# Mutating a minibinder against a clostridial HMA domain protein

The target, an HMA domain-containing protein from Clostridia (possibly one domain of it): MSSEFRSWRVGGLDSNASRDHLQNSLQEMRSVNDVKVNISERAVSFSFNPEVVSENFIKHTINTLGYSVQENLTKE

The starting design, a 76-residue minibinder: MSEAEVRRRFRRLERRLRRLRRRIERSGKSAELLGFDVESVLAEIERLLKRGVSAETVFDNFEIFLRHLEKFLARR

Predicted starting complex, target first:
Amino acid sequence: MSSEFRSWRVGGLDSNASRDHLQNSLQEMRSVNDVKVNISERAVSFSFNPEVVSENFIKHTINTLGYSVQENLTKE
Amino acid sequence: MSEAEVRRRFRRLERRLRRLRRRIERSGKSAELLGFDVESVLAEIERLLKRGVSAETVFDNFEIFLRHLEKFLARR
């Protein structure tokens, strides 16, 4: 099974509550793992299986939580 | 899960997404959901099911997304 990693800058991460909200919500998703939210960097990172869930679907989920995906920080 | 159960769950999700589409249009929030498209979401569900992804996994992820979308549309 394949696994890809993403790290994104996210607008709206300005408190411990927002960090916990985003982290807990993404951790609910099947085949999304190792979710880390860094409030000082305003960033989220995670691993996912693109055969099961697309990167765009994860972005849309983040948008529905009230946050905005701004910059791709992932190093290839 | 049987094929009949999968078809029934898919039809329920389809109806719910189409109702949510109308709510998005009435709400004026479509810009905040950048790139969201009901038909693209339905096509993704079908694609994953045809690839043999577990129906439980597919539906769980999309139901998580729908819950957050409903909350987004009800807030603010």

The site spans two target helices and their neighboring loops. One helix carries Glu28, with Met29 and Arg30 just beyond it. The other presents Asn56, Phe57, His60, Thr61, Asn63, Thr64 and Leu65, and follows a loop running from Pro50 to Ser54. The binder starts with its third helix across this surface, while its Leu48 and Val53 touch target Val52.

No experiment stands behind what follows: the structures and binding outcomes are all predictions. Each step mutates the working design, meaning the best one so far, and is compared with it.

Step 1. Given N61E+F65H, the model expects greatly diminished binding. Both mutations are in the binder's third helix. Asn61 normally lies against target Met29, Arg30 and Phe57 and hydrogen bonds to the Arg30 backbone, while binder Phe65 rests on target Phe57, His60, Thr61 and Thr64. The variant has no reliable pose. Burying a charge and a more polar ring here could be costly, but their effects cannot be separated.

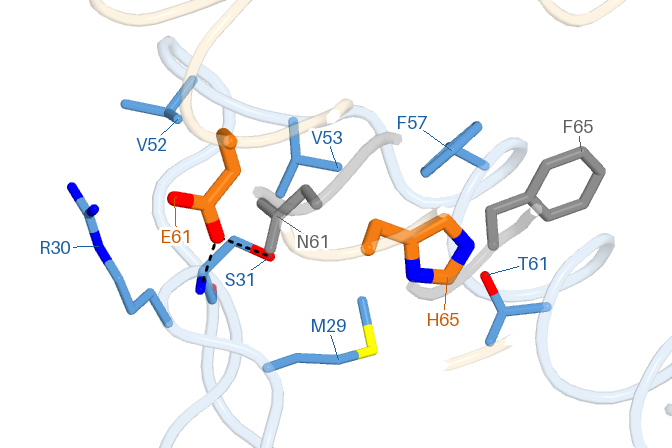
N61E+F65H near target Met29, Arg30, Phe57 and Thr61, with old side chains in gray, new ones in orange and target residues in blue. Here and below, any dashes link polar atoms that lie close in one sampled model; a bond that most other predictions lack is treated as absent in the text.

Step 2. N61E+F72Q shifts predicted binding sharply downward, again without a dependable pose. Binder Phe65 stays this time, but Phe72, farther along the helix, gives up the ring that covers target Thr64. Glu61 is common to both attempts and, unlike asparagine, normally cannot donate a hydrogen bond. That makes it a suspect, though it is never tried alone.

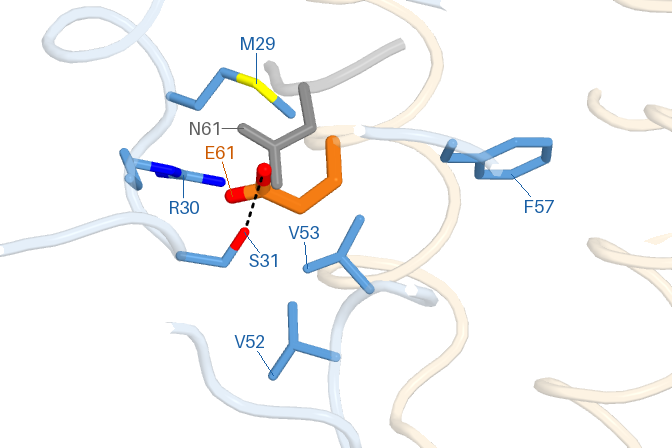
N61E with target Met29, Arg30, Val52 and Phe57.

Step 3. The model suggests that F36T leaves affinity about where it was. Phe36, in the loop before the binder's second helix, only grazes target His60, and threonine makes no lasting contact. The ring apparently contributes little here. The starting sequence remains the working design.

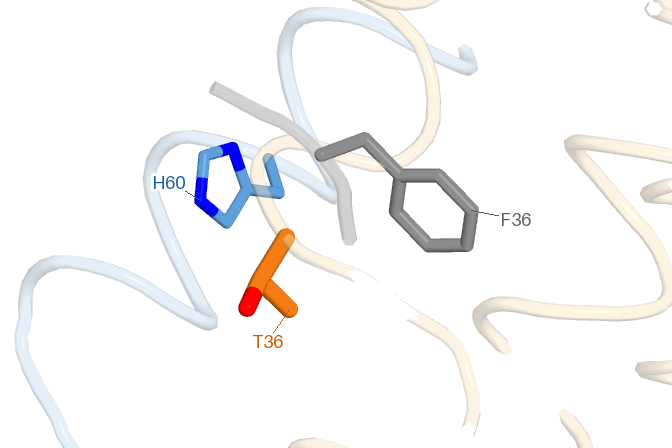
F36T with target His60.

Step 4. For F65L, the prediction is a decline from the working design. The binder's new leucine reaches the same target residues as phenylalanine: Phe57, His60, Thr61 and Thr64. The partners alone therefore don't explain the drop. A broad, flat ring may fill this space better than a smaller, branched side chain.

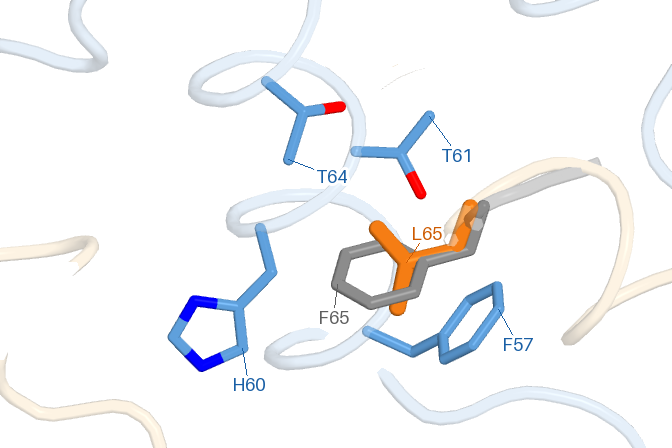
F65L among target Phe57, His60, Thr61 and Thr64.

Step 5. In the I64L variant, predicted binding is stronger. Both side chains, on the binder's third helix, lie against target Glu28 and Met29, and the salt bridge from binder Arg67 to Glu28 actually disappears. These contacts don't account for the gain, although leucine generally suits a helix better than isoleucine. I64L joins the working design.

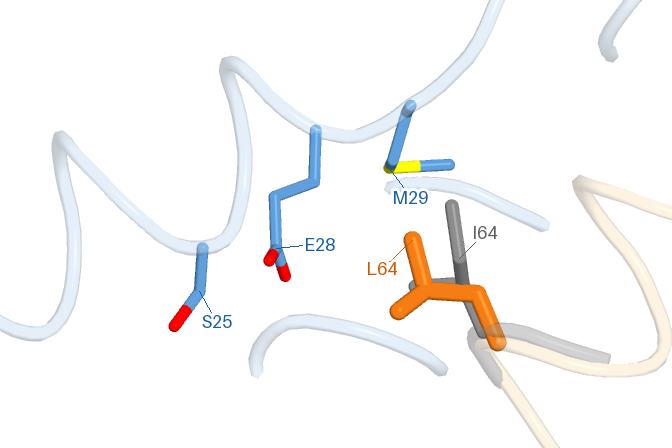
I64L beside target Ser25, Glu28 and Met29.

Step 6. The E44D variant is expected to bind more readily than the working design. Glu44, in the binder's second helix, has no stable partner, whereas the shorter aspartate nestles against target Ser54 and hydrogen bonds to it and to Asn56. It seems to hold the same charge at a more useful distance.

Other contacts shift too. Binder Gly35 gains a backbone hydrogen bond to target His60, binder Phe36 settles against that histidine, and the backbone bond to target Asn63 passes from binder Leu33 to Leu34. Binder Leu34 and Phe62 lose their packing on target Thr64 and Phe57, respectively. E44D is carried forward alongside I64L.

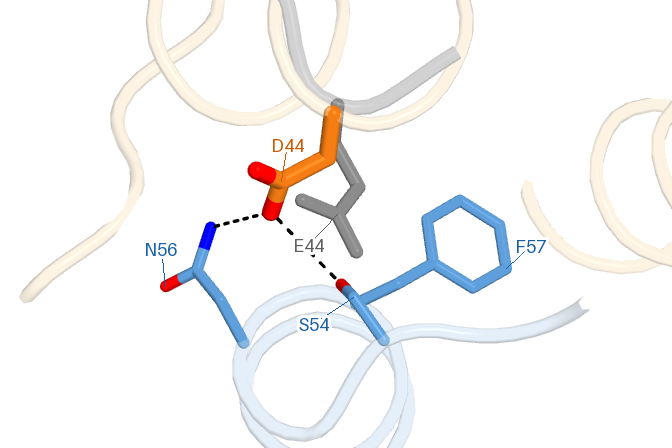
E44D near target Ser54, Asn56 and Phe57, with the old binder laid onto the new pose.

Step 7. With F36V+F65T, the model expects much poorer binding and cannot place the binder confidently. The mutations remove the loop ring touching target His60 and the helix ring covering target Phe57, His60, Thr61 and Thr64. Earlier single mutations point toward binder position 65 as the likelier cause, since even leucine falls short there, and threonine is smaller and more polar.

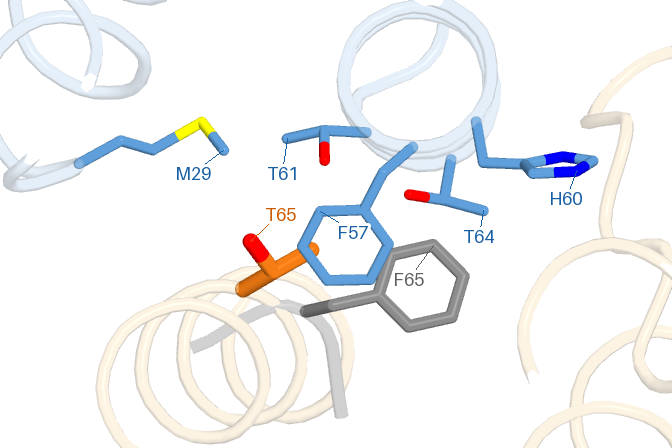
F65T with target Met29, Phe57, His60, Thr61 and Thr64.

Step 8. D44G+L64F moves predicted binding far in the unfavorable direction, and no trustworthy pose emerges. Glycine removes the binder's side-chain bonds to target Ser54 and Asn56 and may loosen the second helix. Phenylalanine adds bulk where binder Leu64 meets target Glu28 and Met29. Either change could be responsible.

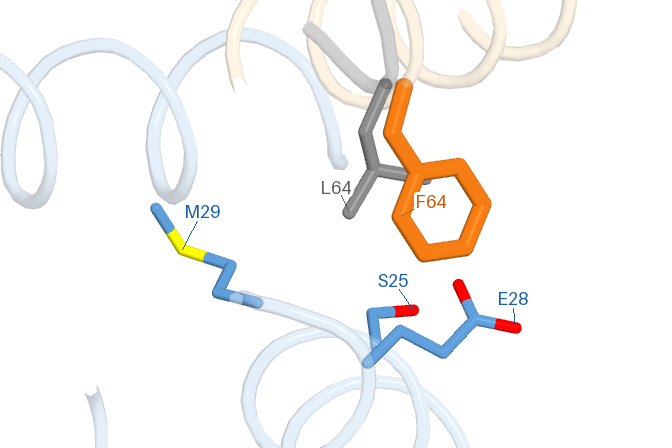
L64F near target Ser25, Glu28 and Met29, with the variant laid onto the earlier design's pose.

Step 9. The model suggests that H68Q+L69G leaves affinity much lower than before. In the working design, binder His68 leans on target Leu65 and binder Leu69 on target Thr64. The variant's position on the target is uncertain. Trading a ring for a flexible amide and leucine for glycine plausibly removes packing and weakens the third helix at once.

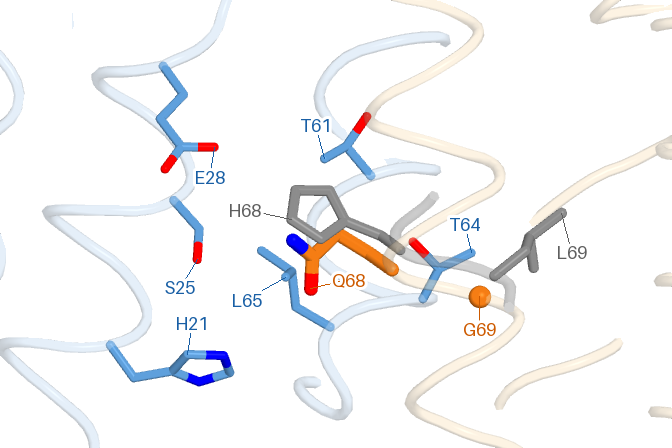
H68Q+L69G with target Glu28, Thr61, Thr64 and Leu65.

Step 10. For V41T+N61Q, the forecast is a steep decline. Val41, in the binder's second helix, touches target Phe57 and His60, while the similarly sized but polar threonine keeps neither contact. The longer binder Gln61 stays on Phe57 but leaves target Met29 and Arg30, hydrogen bonding instead to target Ser31 and the Val52 backbone.

The binder's loop also loses its hold on target His60 and Asn63. New contacts, including binder Phe62 on target Phe57, apparently fail to compensate, though neither mutation can be blamed alone.

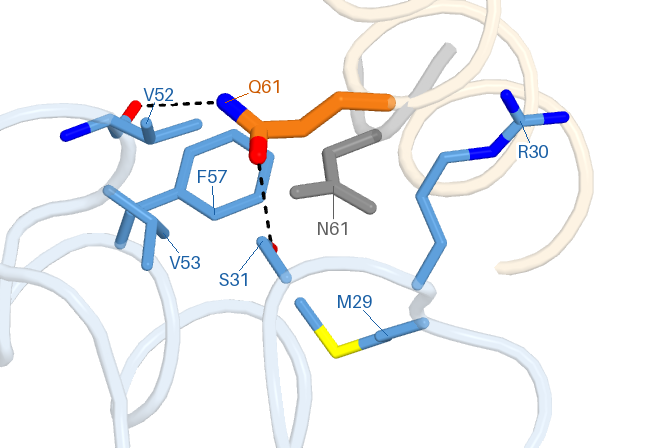
N61Q among target Arg30, Ser31, Val52, Val53 and Phe57.

Step 11. In the S40A variant, modelled binding is about as strong as before. Ser40, in the binder's second helix, hydrogen bonds to target Asn56, which alanine merely brushes. The bond looks dispensable, perhaps because water can replace it. The working design keeps serine.

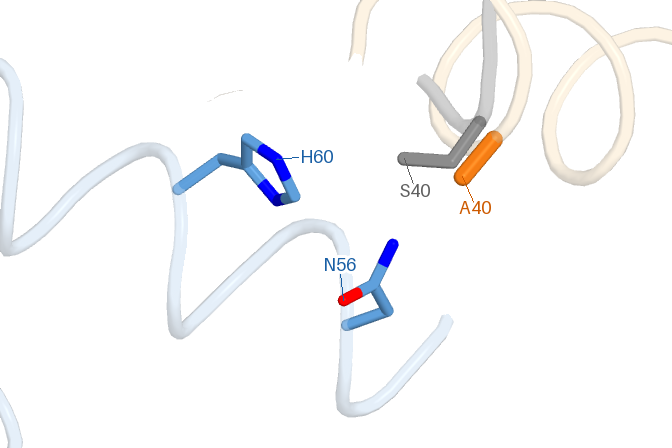
S40A with target Asn56 and His60.

Step 12. The L64T variant is predicted to associate about as readily as the working design. Threonine gives up leucine's packing against target Met29 and only skims Glu28. However, binder Arg67 regains its salt bridge to Glu28 and binder His68 hydrogen bonds to it, while the binder's Leu34 and Gly35 lose their backbone bonds to the target. The gains may offset the losses, so a hydrophobic side chain seems optional here. Leu64 stays.

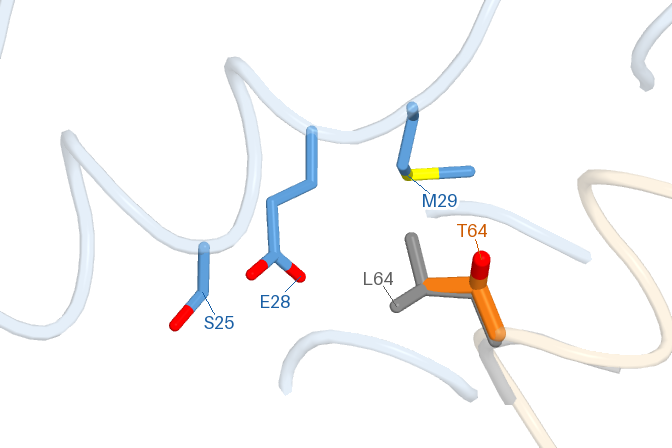
L64T beside target Ser25, Glu28 and Met29.

Step 13. Given F65I, the model expects severely diminished binding. Isoleucine keeps target Phe57 and Thr61 but no longer reaches His60 or Thr64, and binder Leu48 and Val53 slip off target Glu51. Leucine, with the same atoms, retained phenylalanine's partners at a smaller predicted cost in step 4. Shape therefore seems to matter, with branching near the backbone a poor match for this spot.

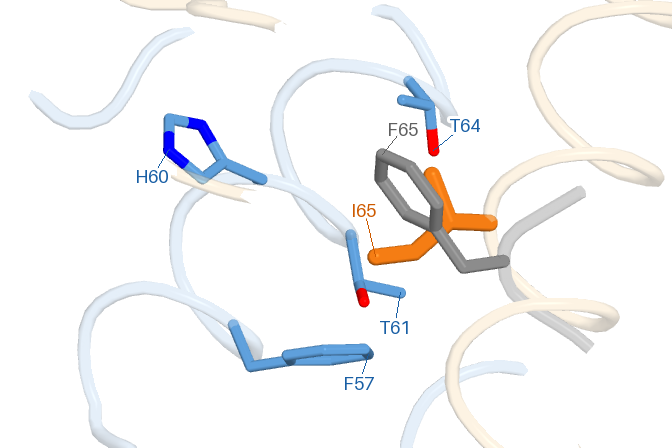
F65I among target Phe57, His60, Thr61 and Thr64.

Step 14. D44S+F62I shifts computed binding strongly for the worse. Binder Ser44 keeps none of aspartate's bonds to target Ser54 and Asn56. In the third helix, binder Ile62 packs against target Phe57, which Phe62 scarcely reaches, and binder Phe72 picks up target Thr64 and Gly66. Meanwhile, binder Gly35 and Phe36 let go of target His60. The pattern resembles a partial reversal of step 6, which hints at the aspartate's importance without isolating it.

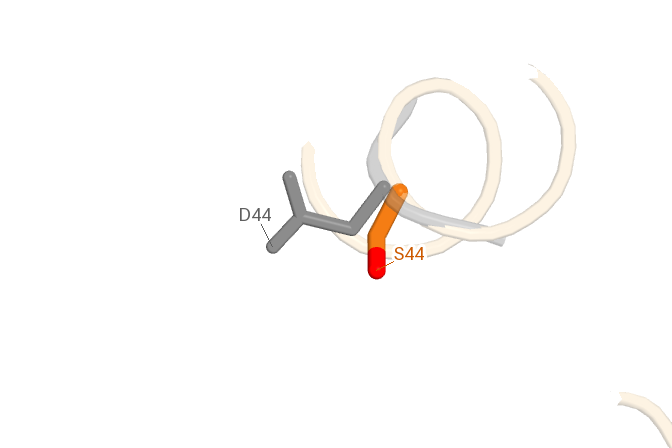
D44S, with the old binder laid onto the new pose and no target residue close enough to be drawn.

Step 15. The model suggests that F36A leaves affinity essentially unchanged. The binder's loop loses its ring contact with target His60, along with the backbone hydrogen bonds from binder Leu34 to target Asn63 and binder Asp37 to His60. As in step 3, a small side chain seems sufficient. The mutation is not carried forward.

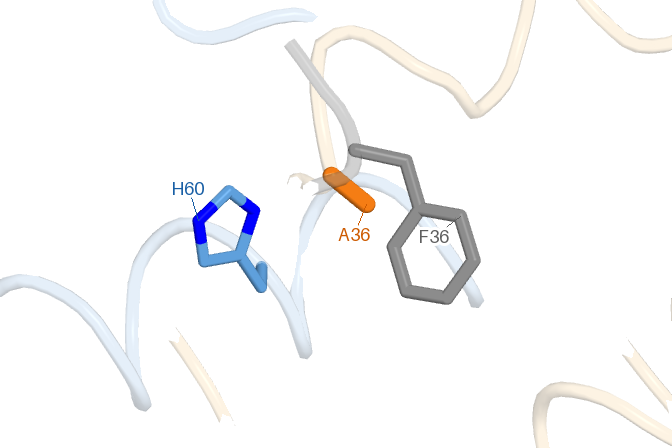
F36A with target His60.

Step 16. For F36Y, the prediction is a drop from the working design. Tyrosine barely meets target His60. The loop bonds lost with alanine go again, as does the bond from binder Ser40 to target Asn56, while binder Arg51, Phe62 and Phe72 gain contacts. Since removing the ring is tolerated, the added hydroxyl may be awkward to accommodate, but the contacts don't settle the cause.

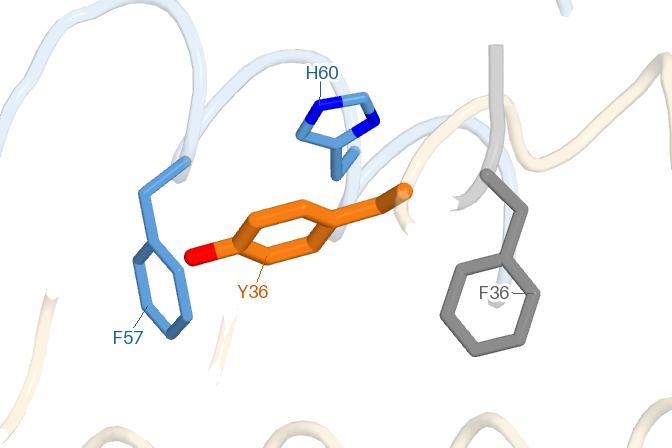
F36Y near target Phe57 and His60, with the old binder laid onto the new pose.

Step 17. In the R51E+L69F variant, predicted binding is far weaker, with no credible pose. Arg51, in the binder's second helix, forms a salt bridge with target Glu51, so reversing its charge could turn attraction into repulsion. Phenylalanine may also crowd the place where binder Leu69 meets target Thr64. The pair leaves both explanations open.

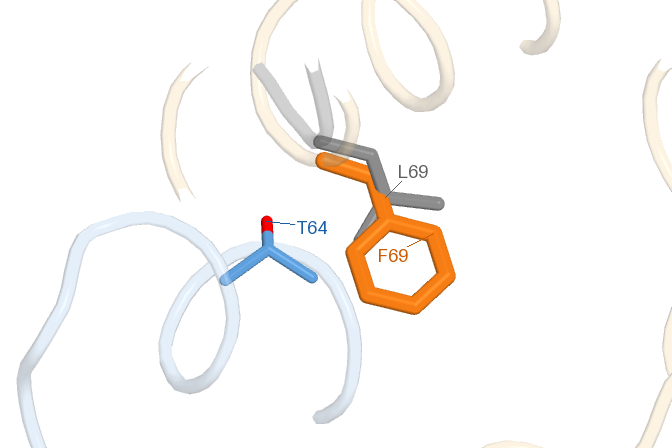
L69F with target Thr64.

Step 18. The L34P+L48P variant is expected to bind more readily than the working design. In the binder's loop, Pro34 loses leucine's backbone hydrogen bond to target Asn63 and only lightly touches Asn63 and His60. In the second helix, Pro48 keeps target Val52 but drops Glu51 and Val53. Binder residues 35 to 37 release target His60, while binder Phe72 packs on target Thr64 and binder Arg75 hydrogen bonds to its backbone.

Proline restricts the backbone and often bends helices, so the pair may reseat the binder in favor of the far end of its third helix. That is an inference, and neither proline can take sole credit. Both are kept.

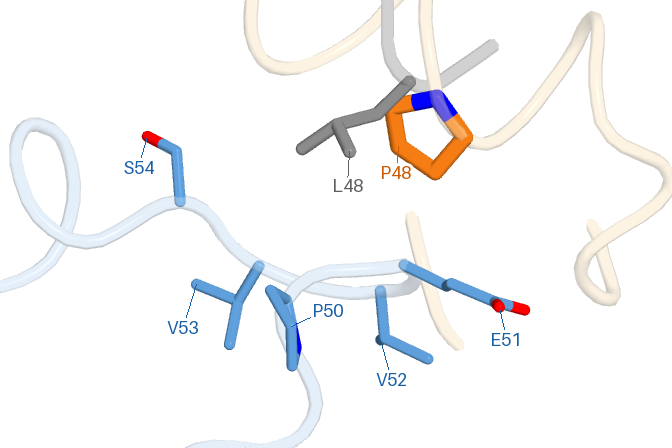
L48P beside target Pro50, Glu51, Val52, Val53 and Ser54.

The best design overall carries L34P+E44D+L48P+I64L. It has a confidently modelled interface and is predicted to bind far better than the start.

Its sequence: MSEAEVRRRFRRLERRLRRLRRRIERSGKSAELPGFDVESVLADIERPLKRGVSAETVFDNFELFLRHLEKFLARR

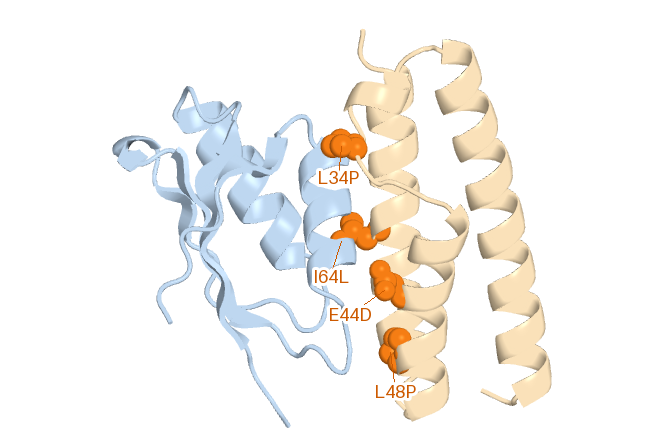
The final complex, with the target in pale blue, the binder in pale orange and side chains that differ from the start as orange spheres.

So what does this target want? The predictions most clearly favor phenylalanine at binder position 65, spread over target Phe57, His60, Thr61 and Thr64. Around it, the final design has hydrophobic Val41 and Ile45 on target Phe57, Leu33 and Phe72 on target Thr64, and His68 on target Leu65. Binder Pro48 and Val53 cover target Val52. At binder position 64, facing target Glu28 and Met29, leucine is favored over isoleucine, and threonine does about as well as leucine.

Among polar contacts, the predictions favor a short acidic side chain at binder position 44, where aspartate reaches target Ser54. Target Arg30 is held from start to finish by hydrogen bonds from binder Thr57 and Asn61 and a salt bridge from Asp60. Asn61 looks worth keeping, although it is only ever replaced alongside another mutation. Binder positions 36 and 40 tolerate alanine, and prolines at 34 and 48 are favored as a pair.

The predictions argue against leucine and especially isoleucine at binder position 65, and against tyrosine at 36. With less certainty, because the evidence comes from paired mutations, they also discourage glycine at 44 or 69, a lengthened or charged residue at 61, extra bulk at 64 or 69, and a negative charge facing target Glu51.